Biochemist: The target is peptidyl-tRNA hydrolase from Thermococcus sibiricus: MFKYKQVMIVRSDLKLSKGKLAVQVAHGAVTAAFKAYKEKPEWFKGWFNEGQKKVVVKAESERELFELKAEAEKLGIPNSLIRDAGLTEIPPGTITCLAIGPGPEEIVNKITGNLKLV

The starting design is a 71-residue minibinder: MTKEEALEKGKEIAKNNDNAAEVIEQTLELMEGFSRLEILEVLVDDIAPVFSDDPEEQEGFKLLSFAYFTV

The predicted pose of the binder on its target:
């Protein structure tokens, strides 16, 4: 049983290839991990030493990502929005992913627990 | 080797090489036997500032370090 997890939230309304989606998820994981290292070092260390559990879930729109981000900030959970650099079939600067945590599973679940797995 | 000795050698590596990936890889070899968390902390907190005094280059070094340690 893991005490910590990191959740990447992707958009189900975007038409990204599997490879491009995977890259956006990877970018989110690295960027949010660095942010957690600075902002919540005990959460980062616990997650890092436990095996760095990651989960990918989906939201229906960019607006939903912003709503989830606002909730994460109210709870003090480190998070990062990821924008596409314009190397894909979608417009440059498109928000593709929101990464939440890493953090305690019960806290991260307050933001992401009702979202469907990808 | 002590952590202090590793820090001094790691800083010397960073001063003499402007390739972030090579600095990270050489630090991993140098610190064989230290925990992965200790090596990550050294790279991010101690080596990155010596690698470059440009904040953007430091951040890039730190992110690349996290990419080496993310599984």
């Amino acid at each position: 049983m893991f005490k910590y997890k990191q959740v990447m939230i992707v958009r189900s309304d975007l038409k990204l290839s599997k490879g491009k989606l995977a890259v956006q998820v990877a970018h989110g994981a690295v960027t949010a991990a660095f942010k957690a290292y600075k902002e919540k070092p005990e959460w980062f260390k616990g997650w890092f030493n436990e095996g760095q559990k990651k989960v990918v879930v989906k939201a229906e729109s960019e607006r939903e990502l912003f709503e989830l981000k606002a909730e994460a900030e109210k709870l003090g959970i480190p998070n990062s929005l990821i924008r596409d650099a314009g190397l894909t079939e979608i417009p440059p600067g498109t928000i593709t992913c929101l990464a939440i945590g890493p953090g305690p599973e019960e806290i991260v679940n307050k933001i992401t627990g009702n979202l469907k797995l990808v | 080797m002590t952590k202090e000795e590793a820090l001094e050698k790691g800083k010397e590596i960073a001063k003499n090489n402007d390739n972030a990936a090579e600095v990270i890889e050489q630090t991993l070899e140098l610190m064989e036997g230290f925990s992965r968390l200790e090596i990550l902390e050294v790279l991010v907190d101690d080596i990155a500032p010596v690698f470059s005094d440009d904040p953007e280059e430091q951040e890039g070094f730190k992110l690349l370090s996290f990419a080496y340690f993310t599984v």

Where do they meet?

Structural biologist: The binder's third and fourth helices lie against a largely helical patch of the target, featuring the aromatic residues Phe34, Tyr37, Phe44 and Phe48. The binder's C-terminal end reaches target Gln52 and Lys54. All structures and binding effects here are computed predictions, not measurements.

Biochemist: After Lys62→Gln, does the binder bind more or less avidly?

Structural biologist: More avidly, the predictions suggest. Both side chains rest against target Phe34 from helix 4. Elsewhere, binder Glu41 loses its salt bridge to target Lys45, and binder Glu59 leaves Phe34. A neutral amide may suit this nonpolar neighbour better, though the contacts offer no clear explanation. The mutation is kept.

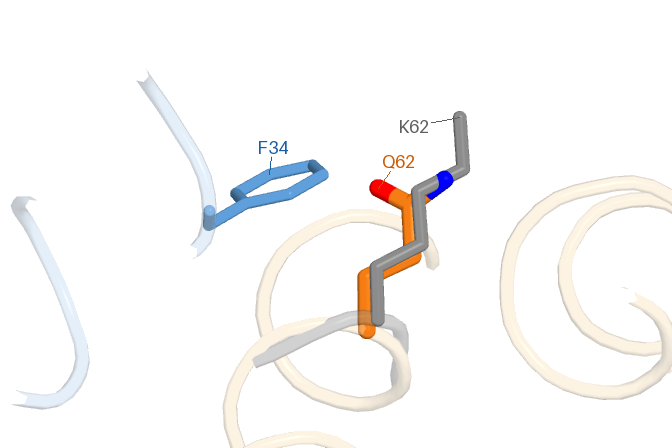
Lys62→Gln beside target Phe34, with the old side chain gray, the new one orange and the target blue. Only one of the repeated predictions is pictured each time, with dashes for its possible hydrogen bonds; only those that persist from model to model count as bonds in the text.

Biochemist: Which way does Phe69→His shift affinity?

Structural biologist: Neither way; predicted affinity is about unchanged. Histidine preserves this helix 4 residue's contact with target Phe48 and its backbone hydrogen bond to Gln52, although binder Leu37 leaves target Lys45. Either flat ring apparently serves. Phe69 stays.

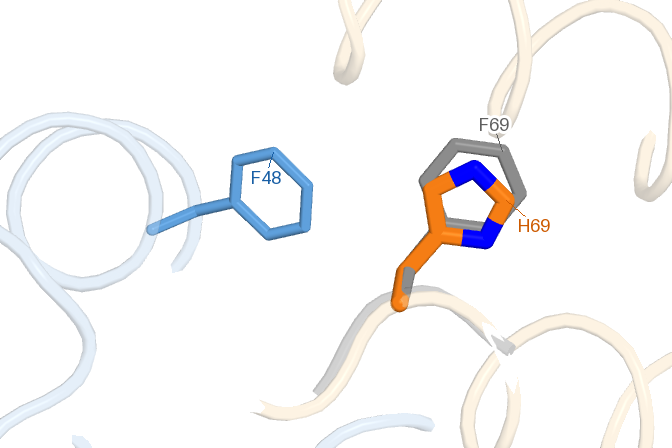
Phe69→His beside target Phe48.

Biochemist: Does the Leu28→Lys variant hold onto the target as well as before?

Structural biologist: Yes, and it is predicted to hold far better. Neither residue makes a lasting target contact from this position in helix 2, so the interface doesn't explain the gain. An effect on the binder's own fold or surface is possible. Lys28 is carried forward.

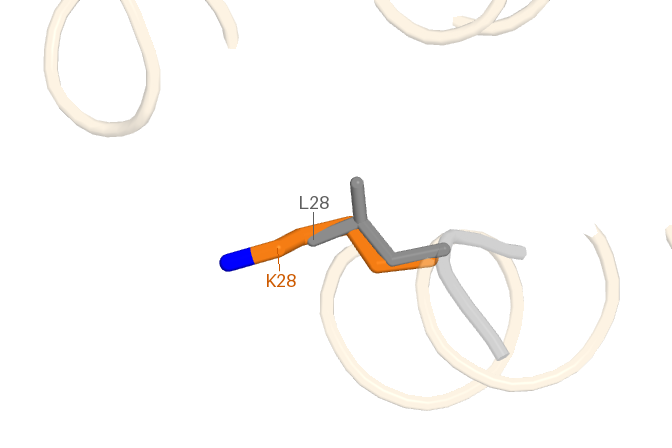
Leu28→Lys, with no target residue near enough to draw.

Biochemist: Tell me whether Thr70→Ile binds better or worse than the best design so far.

Structural biologist: Neither; computed binding is about equal. In the best design so far, Thr70 on helix 4 touches target Trp47, Phe48 and Gln52 and has a backbone hydrogen bond to Lys54. Isoleucine keeps Trp47 and Phe48 but trades the polar partners for target Ala29, Val30 and Ala33. Those changes may cancel out. Thr70 stays.

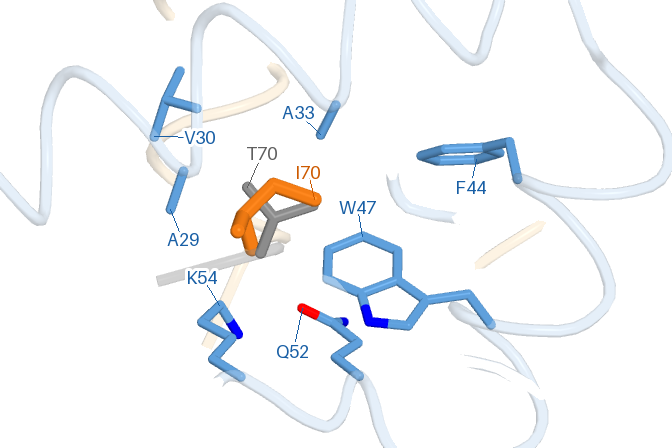
Thr70→Ile among target Ala29, Val30, Ala33, Trp47, Gln52 and Lys54.

Biochemist: Rate Asp45→Val: helps, hurts, or neutral?

Structural biologist: It hurts predicted binding badly. Aspartate, on helix 3, lies against target Tyr37 and hydrogen-bonds to it. Valine's side chain cannot form that bond and only grazes the ring, which probably accounts for the loss. New contacts from binder Glu59 to target Lys38 and binder Ala67 to target Val30 don't compensate. Asp45 stays.

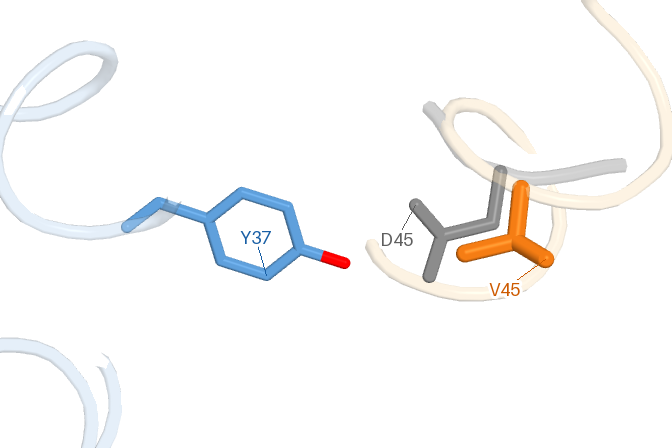
Asp45→Val beside target Tyr37.

Biochemist: This round pairs Ile39→Thr with Ser65→Val. In your view, does the binder stick better?

Structural biologist: Yes, modelled binding improves. Position 39 on helix 3 and position 65 on helix 4 lack persistent target contacts before and after, but binder Leu40 now reaches target Tyr37. The helices may settle differently, though neither mutation can be credited alone. Both are kept.

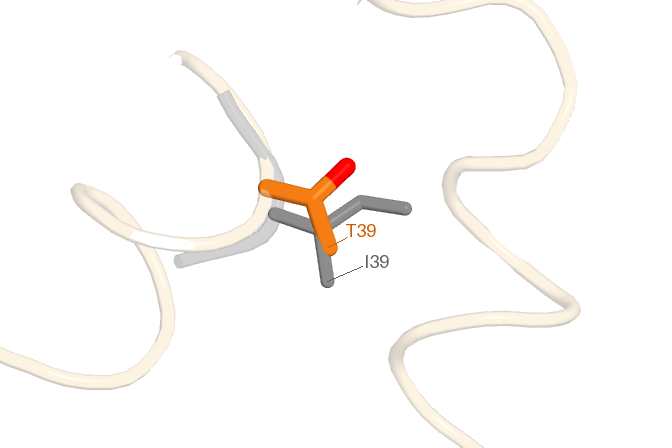
Ile39→Thr, with no target residue close enough to show.

Biochemist: After Phe66→Met, is binding more or less avid?

Structural biologist: Far less avid, by prediction. Phe66, on helix 4, nestles among target Ala33, Phe34, Tyr37 and Phe44. Methionine reaches all of those plus Val30, but a flexible chain probably fills this aromatic hollow less well than a rigid ring. Despite some new contacts elsewhere, binder Thr70 also loses target Phe48, Gln52 and Lys54. Phe66 stays.

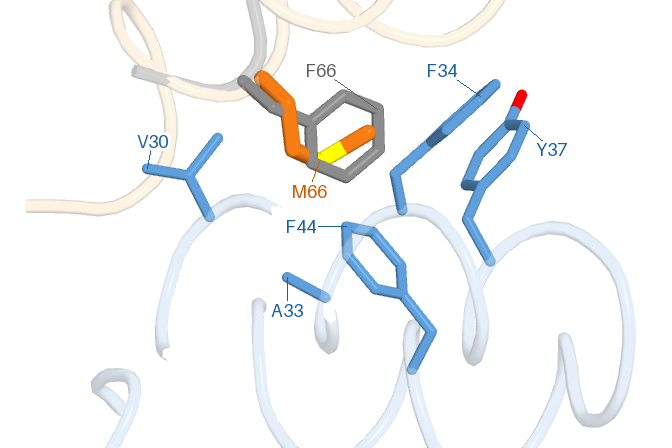
Phe66→Met among target Val30, Ala33, Phe34, Tyr37 and Phe44.

Biochemist: Predict how Leu63→Phe together with Thr70→Phe shifts affinity.

Structural biologist: Downward; the expected drop is large. Phe63 keeps leucine's contact with target Phe34 and adds Val30. Phe70 meets target Ala29, Val30, Ala33 and Lys54, giving up Trp47, Phe48, Gln52 and the backbone hydrogen bond. The added rings may be too bulky for helix 4 to seat well, but their effects can't be separated. Neither is kept.

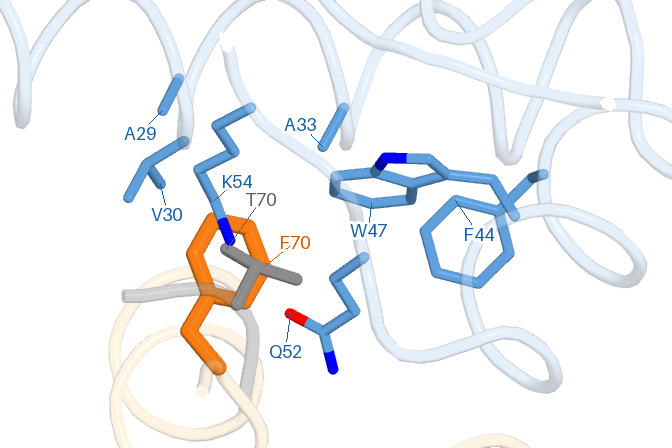
Thr70→Phe among target Ala29, Val30, Ala33, Trp47, Gln52 and Lys54.

Biochemist: Does the Asp45→Phe variant hold on as well as the best design so far?

Structural biologist: No, it is predicted to hold less well. Phenylalanine still lies against target Tyr37 but loses the hydrogen bond. Binder Glu41 now bonds to that tyrosine, while binder Leu40 loses target Tyr37 and Phe44. Together with the valine result, this suggests that position 45 favors a hydrogen-bond acceptor, with ring contact perhaps softening the loss. Aspartate remains.

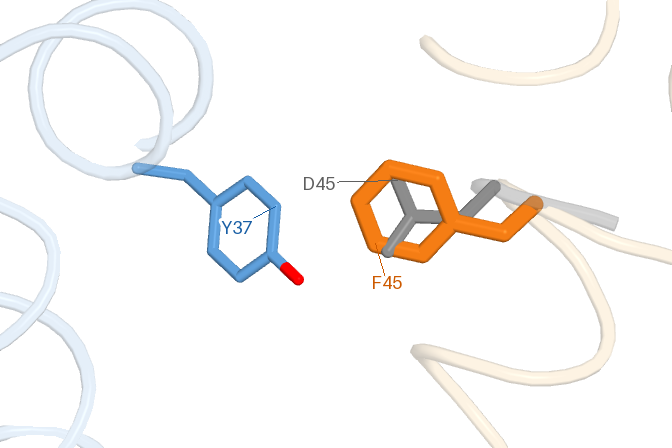
Asp45→Phe beside target Tyr37.

Biochemist: Does Ala67→Leu leave binding better or worse?

Structural biologist: Neither; the predictions are about level. Alanine, on helix 4, only brushes target Val30. Leucine makes fuller contact, and binder Leu63 now reaches Val30 too, yet the extra nonpolar contact brings no evident benefit. Ala67 stays.

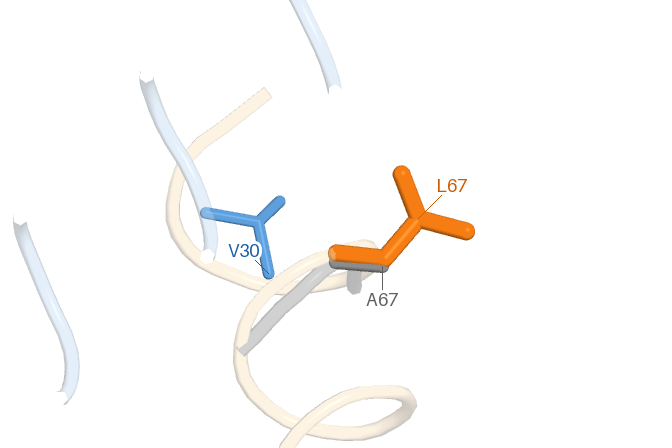
Ala67→Leu beside target Val30.

Biochemist: And Ala67→Met: helpful, harmful, or neutral?

Structural biologist: Neutral, as modelled. Methionine likewise closes the gap that alanine leaves to target Val30, again joined by binder Leu63. There seems to be room for a longer side chain here, but little reward for it. Alanine is retained.

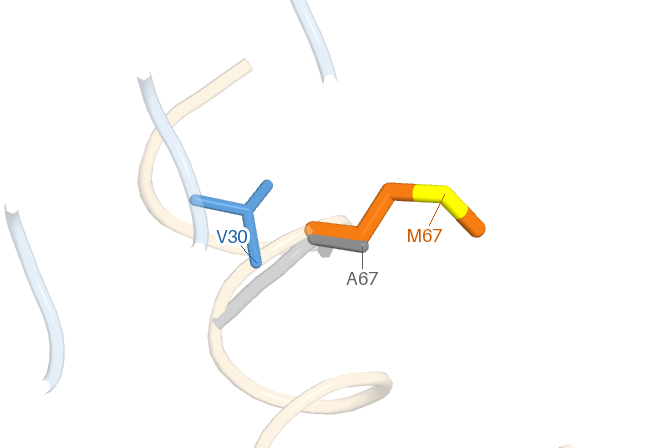
Ala67→Met beside target Val30.

Biochemist: Would you say Leu40→Trp makes the binder stick better?

Structural biologist: No, predicted binding is far worse. Leucine reaches from helix 3 to target Tyr37, Phe44 and Phe48. With tryptophan, the binder can't be placed reliably, so its contacts are unknown. The large indole plausibly overfills a space that fits leucine. Leu40 stays.

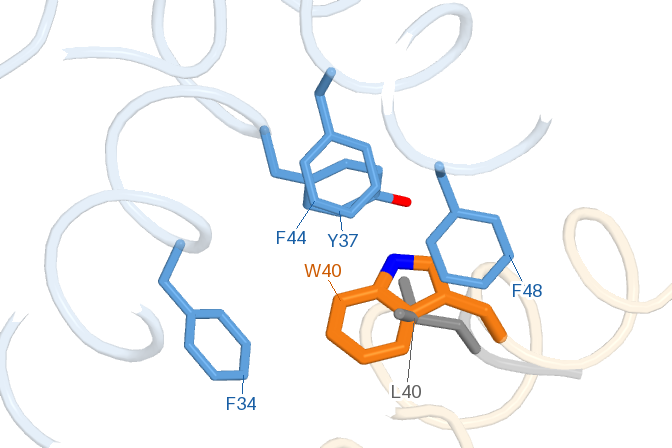
Leu40→Trp with target Phe34, Tyr37, Phe44 and Phe48.

Biochemist: With Val44→Gly, does it bind more or less avidly?

Structural biologist: Much less avidly, the computation suggests. Valine leans on target Tyr37, whereas the glycine variant has no trustworthy bound arrangement. Removing the side chain would forfeit that contact, and glycine's flexibility may also loosen helix 3. Val44 stays.

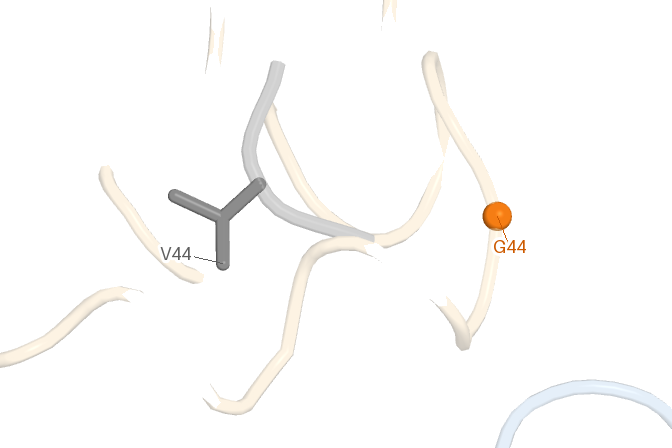
Val44→Gly, with the old binder laid onto the new pose and no target residue near enough to draw.

Biochemist: In which direction do Gln62→Ile and Leu63→Met together move affinity?

Structural biologist: Steeply downward, in the prediction. Both helix 4 positions touch target Phe34 before and after. The losses lie elsewhere: binder Glu41 and Asp45 no longer pack against target Tyr37, and binder Thr70 leaves target Trp47. The pair may shift how the binder sits, but neither mutation can be blamed alone. Both are dropped.

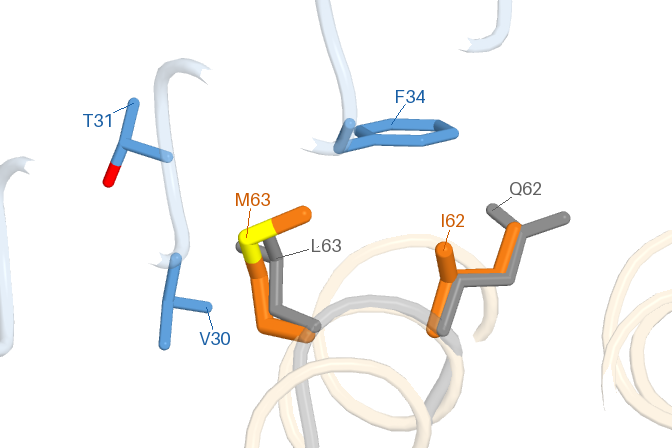
Gln62→Ile and Leu63→Met near target Val30, Thr31 and Phe34.

Biochemist: Which design comes out best overall?

Structural biologist: The one carrying Leu28→Lys, Ile39→Thr, Lys62→Gln and Ser65→Val. It is predicted to bind far better than the start, with a confidently modelled interface. Its sequence is: MTKEEALEKGKEIAKNNDNAAEVIEQTKELMEGFSRLETLEVLVDDIAPVFSDDPEEQEGFQLLVFAYFTV

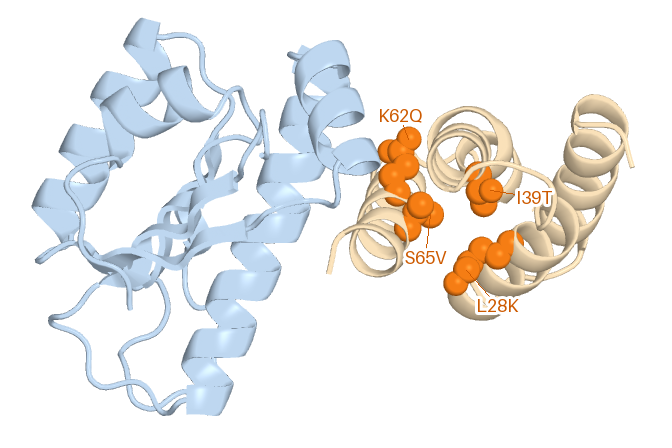
The final complex, with the target pale blue, the binder pale orange and side chains that differ from the start as orange spheres.

Biochemist: So what does this target want from a binder?

Structural biologist: The predictions favor closely fitted nonpolar side chains against its aromatic patch. On the binder, that means an aromatic ring at 66, leucine's moderate bulk at 40 and valine at 44, with Asp45 hydrogen-bonding to target Tyr37. Binder Gln62, preferred over lysine, joins Leu63 in covering target Phe34, while binder Arg36, Leu37, Phe69 and Thr70 gather around target Phe48.

Histidine at binder position 69, isoleucine at 70, and leucine or methionine at 67 are tolerated without predicted gain. Positions outside the contact surface deserve attention too, since Lys28 and the Thr39 and Val65 pair improve computed binding.

The predictions argue against tryptophan at 40, glycine at 44, nonpolar replacements at 45 and methionine at 66. They also disfavor phenylalanines at 63 and 70 together, and Ile62 combined with Met63. Preserving the fit around target Tyr37 appears to matter more than reaching for extra contact at target Val30.